# Fitting a nanobody to a deazaflavin-dependent oxidoreductase

The surface in question is a patch of β-strands and adjoining loops on a nitroreductase family deazaflavin-dependent oxidoreductase from Chloroflexota. It mixes hydrophobic and charged side chains with exposed backbone. Every structure and outcome described here is a computer prediction, untested by experiment.

Target sequence, possibly one domain of the protein: MWFNPIITELLRSPFHAFISKNMMLITFTGRKSGKSFTTPTNYVRDGEDLFVISYRHRTWWKNLRDGAPVTMRLAGKDCAGIGQVFEDDRSVTDNLLAYLEKVPQVAKYMQVRLDPAGLPELEDVARAARDKVVVRIQVDRKEA

Starting nanobody: EVQLVESGGGLVQAGGSLRLSCVASGITSRLNRLAWYRQPPGNERDWVATIVNTLTASADSVKGRFTVSRDNAKNTLYLQMNSLEPEDTATYYCWDRKRKIWGQGTLVTVSS

Modelled complex:
């Protein structure tokens, strides 16, 4: 696992300081193949939902289109959920803004400046959003 | 073997409502990972809504108008469709993602 190129790339990314704090395993099914895939990913909690940011050029998030069922190993528990993907520039910008308001310390790694009130500068967020997608996951706290 | 059978389609005027049903036969222990898709005439199948346990998600085009639900005692998935528009005209399909089974579909026609 530690030598998996995907995990190594995530740990070397601008998000590495944040990645070490909140990690989960997410399992999803390929839409056409029906095969299960499991990958570690970092997340930020927003109420009952989770945010996951991915670079747009990665392929794993494409399997979460169309309200895909997922399971997760989250804080030591197995949970069920529904994933949705935000791909268009407006939706990614809006969701990335909400994300960075929760973890402003990550903004510098995306070259996003903070204004005097500590909020992300919208123009910088819009630029950062162009190469990213946002996965939002609803989590069912009841056991599967 | 599990089969999915949709019903409840028909002709309705714009602004109207319909409730679709998808009955699973061959009995599974739980209908907990099901989805509705639709195929407009001459187009590909598009996702409409998904239910996982008690959670639901819907495509933006139907959010607020369509509600997915289920009754496990009847092995039935429902799609309540309100404020129908001509663009909602399609054959609606039930999909079991885990078992990779489609139903045969039910036609909904929304007239202007």

Residues are numbered sequentially along each chain, without an antibody numbering scheme. Each round mutates the best design so far, called the parent sequence, and is compared with it. The starting nanobody has no reliably predicted position on the target.

## CDR2, with a look at CDR1

What does N53L, in the binder's CDR2, do? The calculation gives essentially a tie, and the parent sequence stays. Leu53 only grazes the target's Ala80 and Asp140, so its hydrophobic side chain seems to find little to bury itself against.

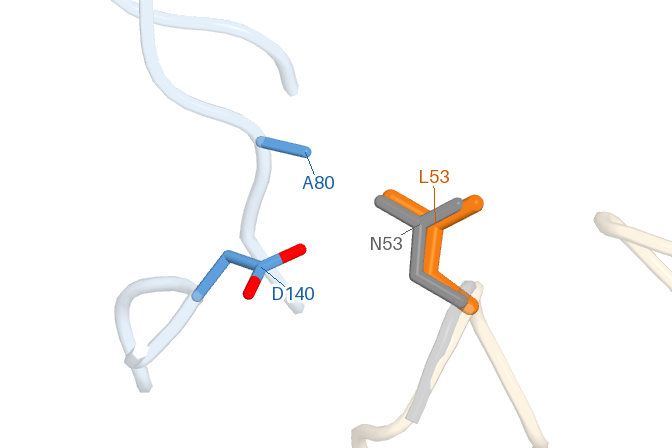
N53L near the target's Ala80 and Asp140, with the old side chain gray, the new one orange and target residues blue. Throughout, dashed lines are the polar contacts of just the one model drawn; the discussion ignores those that don't recur across predictions.

How do R33H in CDR1 and S58E in CDR2 fare together? The pair scores below the parent sequence and is dropped. Both mutations make the binder more negative, but with no dependable placement before or after, contacts cannot explain the result.

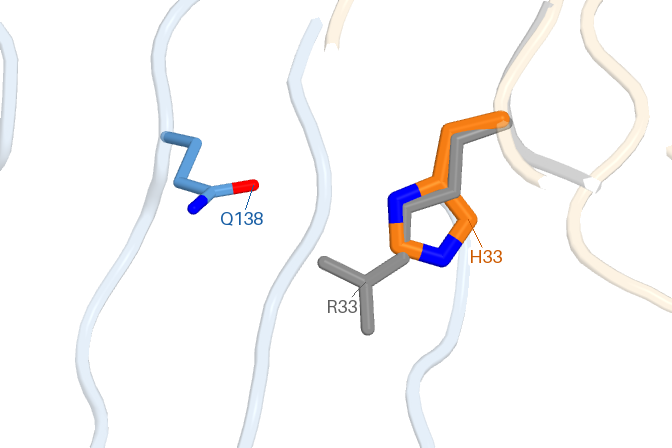
R33H and the target's Gln138, with the old binder laid onto the new pose.

What happens with N53K? The predicted effect is positive, and this becomes the parent sequence. The binder now has a defined position, with Lys53 just brushing the target's Asp140. Since leucine brought no gain here, attraction between the lysine's positive charge and the aspartate is a plausible reason, although the contact is faint.

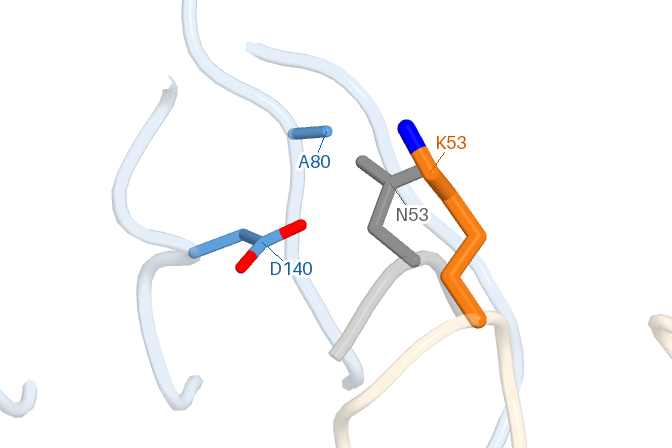
N53K beside the target's Ala80 and Asp140.

What comes of pairing L55I with A59V, both in CDR2? The combination is computed to be strongly unfavorable and is discarded. In the parent sequence, Leu55 rests against the target's Gly81, Ile82, Gln138 and Asp140, while Ala59 makes no consistent contact. The variant cannot be placed reliably. Isoleucine branches nearer the backbone and may fit less well, but Val59 could also be responsible.

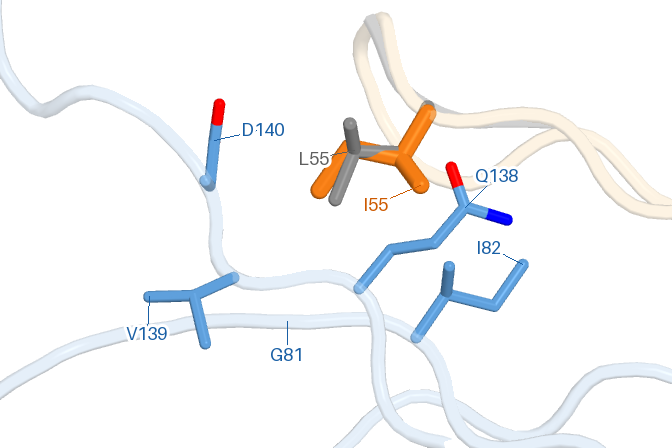
L55I by the target's Gly81, Ile82 and Gln138 to Asp140, with the variant laid onto the parent's pose.

And K53R together with L55D? This scores far below the parent sequence, which is retained. The light touch of Lys53 and the packing of Leu55 give way to an uncertain pose. Arginine preserves the positive charge, whereas Asp55 would bring a negative one close to the target's Asp140. Repulsion is possible, though the mutations' effects cannot be separated.

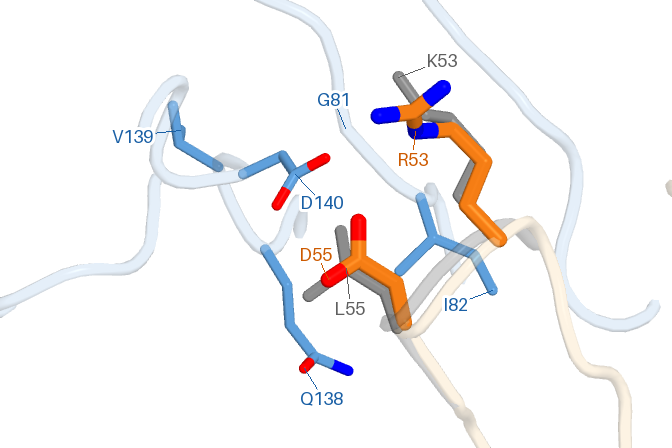
L55D and K53R by the target's Ile82, Gln138 and Asp140, with the variant laid onto the parent's pose.

What does L55G do alone? It is heavily disfavored by the calculation and is not kept. Glycine removes the side chain that lay across the target's strands and makes the loop more flexible. The binder loses its defined position, suggesting that Leu55 acts as an anchor.

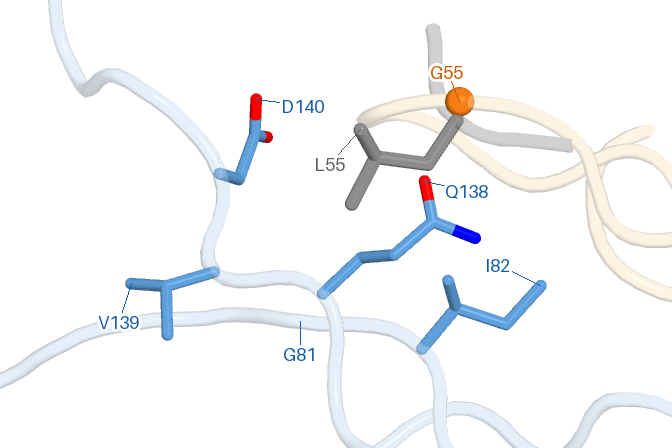
L55G by the target's Gly81, Ile82 and Gln138 to Asp140, with the variant laid onto the parent's pose.

How does L55R compare? The predicted effect is strongly negative, so Leu55 stays. Arginine could in principle pair with the target's Asp140, yet no trustworthy pose emerges. The spot beside the target's Ile82 appears to need compact hydrophobic bulk, which a long, charged side chain supplies poorly.

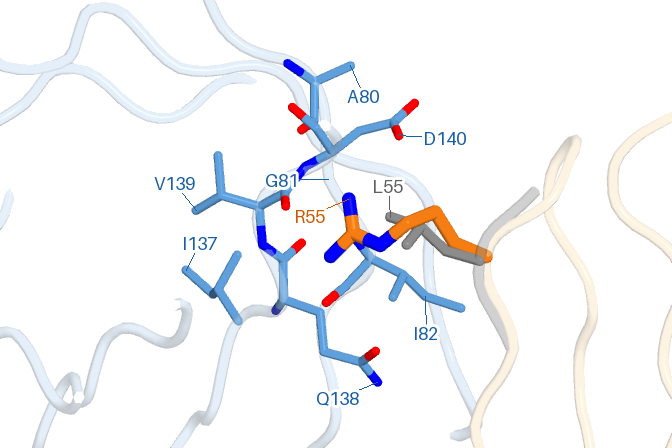
L55R by the target's Ile82, Gln138 and Asp140, with the variant laid onto the parent's pose.

## CDR3 and the surface around the target's Pro69

What is the effect of R97Y, in CDR3? It is computed to be strongly favorable and joins Lys53 in the parent sequence. Arg97 hydrogen-bonds to the backbone of the target's Asn63 and lies against Ala68 and Pro69. Tyr97 keeps only the Pro69 contact, but aromatic rings often stack well on proline.

The rest of the interface adjusts too. The binder's Tyr37 loses its hydrogen bond and packing with the target's Asp66, and the binder's Thr50 moves its hydrogen bond from the backbone of Asp66 to that of Gly67. Lys53 settles against the target's Asp140, and Leu55 reaches Val139. The gain may reflect this reseating as much as the ring itself.

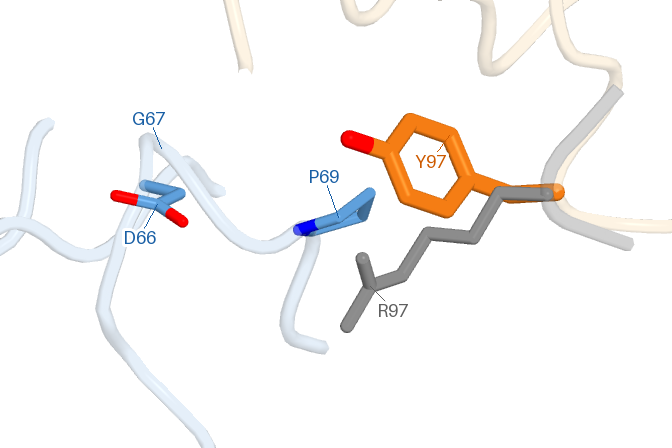
R97Y near the target's Asp66, Gly67 and Pro69, with the old binder laid onto the new pose.

What follows from R33L in CDR1 plus V52L in CDR2? The pair scores far below the parent sequence and is set aside. Beforehand, the binder's Arg33 and Val52 both touch the target's Pro69, and Val52 also meets Ile82. Afterward the placement is uncertain. The larger Leu52 might crowd this junction, but Leu33 may contribute as well.

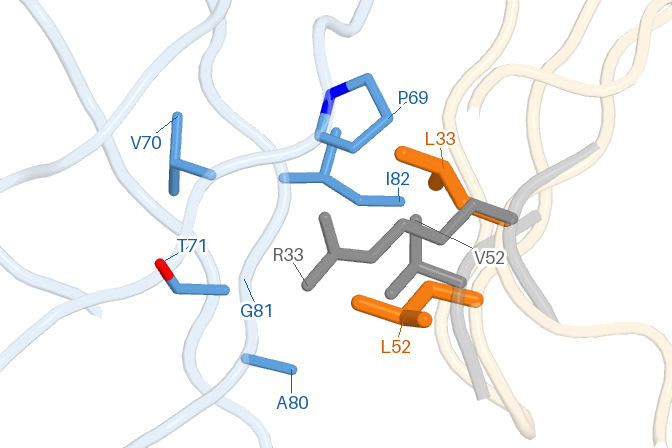
V52L and R33L around the target's Pro69, Thr71 and Ile82, with the variant laid onto the parent's pose.

How does T50I, in CDR2, fare? The calculation strongly disfavors it, and Thr50 remains. The threonine sits against the target's Gly67 and hydrogen-bonds to its backbone, while the variant has no settled position. Isoleucine keeps the branched shape but adds bulk and lacks a hydroxyl, so it probably crowds the loop or leaves a backbone group unpaired.

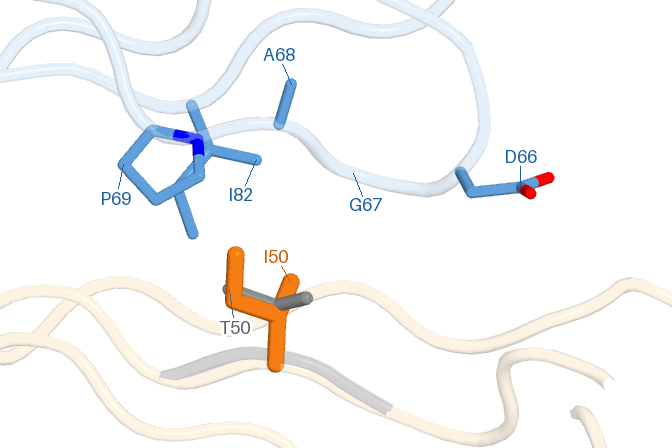
T50I by the target's Asp66 to Pro69 and Ile82, with the variant laid onto the parent's pose.

What about Y97L, in CDR3? Its predicted effect is large and negative, so the tyrosine is kept. With the ring gone from the target's Pro69, the binder can no longer be placed with confidence. Hydrophobicity alone seems insufficient: tyrosine outperforms both leucine and arginine, perhaps because of its broad, flat face.

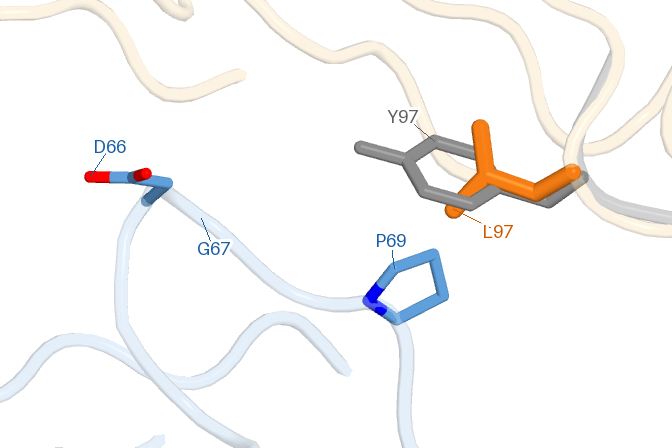
Y97L near the target's Asp66, Gly67 and Pro69, with the variant laid onto the parent's pose.

Where does R33I leave the design? It scores below the parent sequence and is not adopted. Ile33 touches the target's Pro69 just as Arg33 does, so the contacts do not account for the drop.

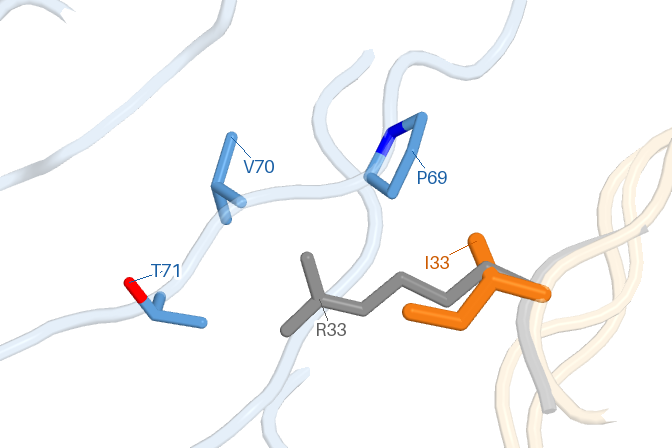
R33I beside the target's Pro69, Val70 and Thr71.

## CDR2 and CDR1, from the target's Pro69 to Asp140

What results from T50E with K53R, both in CDR2? The pair is computed to be very unfavorable, and the parent sequence stands. There, Thr50 bonds to the backbone of the target's Gly67, while Lys53 lies along Ala80 and Asp140 and hydrogen-bonds to the backbone of Glu143. The variant's pose is unreliable. Glutamate, like isoleucine, is larger than threonine and has no hydroxyl, which could explain the loss. Arg53 is never tested alone, so its share is unknown.

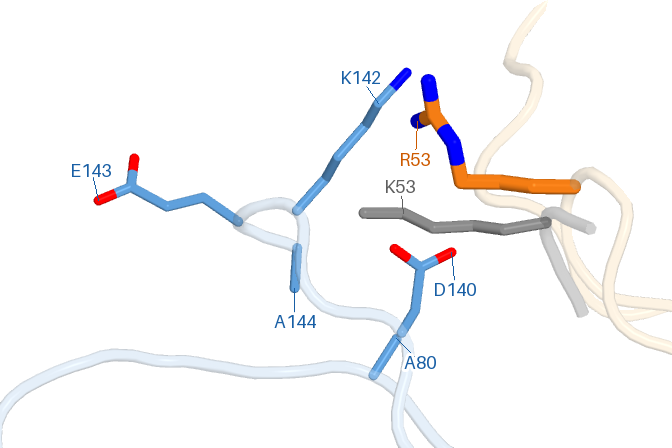
K53R near the target's Ala80, Asp140 and Glu143, with the variant laid onto the parent's pose.

How does R33F in CDR1 combine with T54R in CDR2? The calculation favors the pair, and both enter the parent sequence. Phe33 keeps arginine's contact with the target's Pro69 and extends to Thr71. Where Thr54 only skims the target's Asp140, Arg54 forms a salt bridge. A wider ring contact and a new charge pair are both plausible gains, and neither can be credited separately.

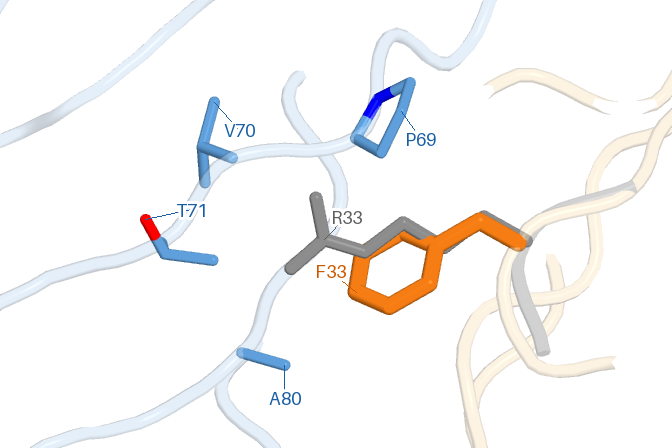
R33F beside the target's Pro69, Val70, Thr71 and Ala80.

What do V52I and R54K, both in CDR2, do together? They score far below the parent sequence and are dropped. Ile52 meets the target's Pro69 and Ile82 as valine does, but Lys54 replaces the salt bridge with a glancing touch on Asp140. Arginine's longer reach and forked tip may matter, although strain from the larger Ile52 cannot be excluded.

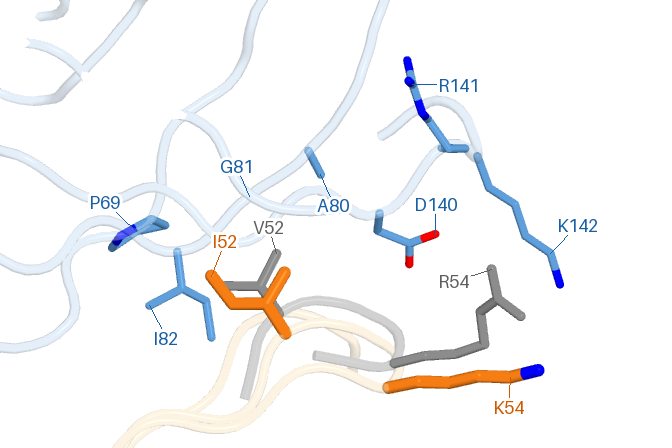
V52I and R54K near the target's Pro69, Ile82 and Asp140.

What happens with L55E? The predicted effect is strongly negative, and the mutation is not kept. Leu55 covers the target's Gly81, Ile82 and Gln138 to Asp140. With Glu55 the binder docks differently, and the glutamate touches the target's Pro69 and Arg31, forming a salt bridge with the latter. That bridge apparently cannot make up for leaving the hydrophobic site.

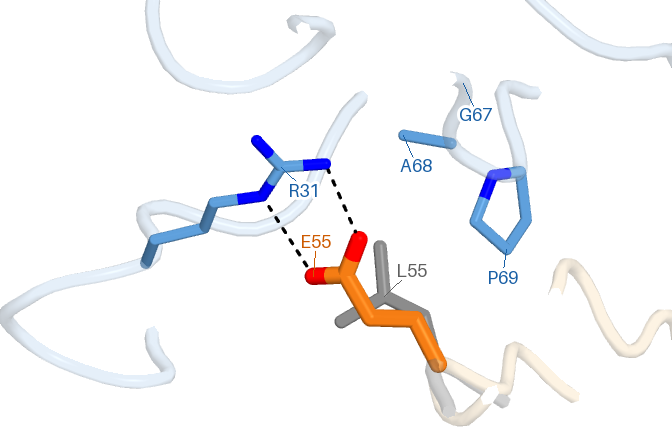
L55E near the target's Arg31, Gly67 and Pro69, with the old binder laid onto the new pose.

## What this target wants from a binder

The best design carries R33F, N53K, T54R and R97Y. It scores far above the starting nanobody, and its interface is predicted with confidence.

Final sequence: EVQLVESGGGLVQAGGSLRLSCVASGITSRLNFLAWYRQPPGNERDWVATIVKRLTASADSVKGRFTVSRDNAKNTLYLQMNSLEPEDTATYYCWDYKRKIWGQGTLVTVSS

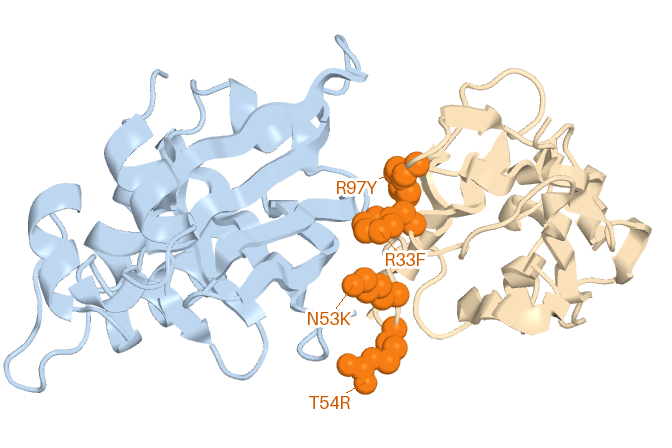
The final complex, with the target pale blue, the binder pale orange and side chains that differ from the start as orange spheres.

The predictions favor a CDR2 that lies across the target's strands, anchored by Leu55 beside Ile82. The binder's Val52 spans the target's Pro69 and Ile82. Around Pro69 they favor aromatic rings: Tyr97, supported by single mutations, and Phe33, tested only alongside Arg54. Near the target's Asp140 they favor positive charge, with lysine at binder position 53 and probably arginine at 54.

Hydrogen bonds complete the modelled interface. The binder's Thr50, where a small hydroxyl-bearing side chain is preferred, bonds to the target's Gly67 backbone. Among binder positions never varied, Trp47 and Lys100 bond to the backbone of the target's Asp66 and Gly34 respectively, the Thr56 backbone bonds to Gln138, and Ala57 rests on Ile82.

The calculations argue against glycine or charged residues at binder position 55, isoleucine at 33 or 50, and leucine at 97. Larger side chains at 52 and arginine at 53 also look risky, though they appear only in disfavored pairs.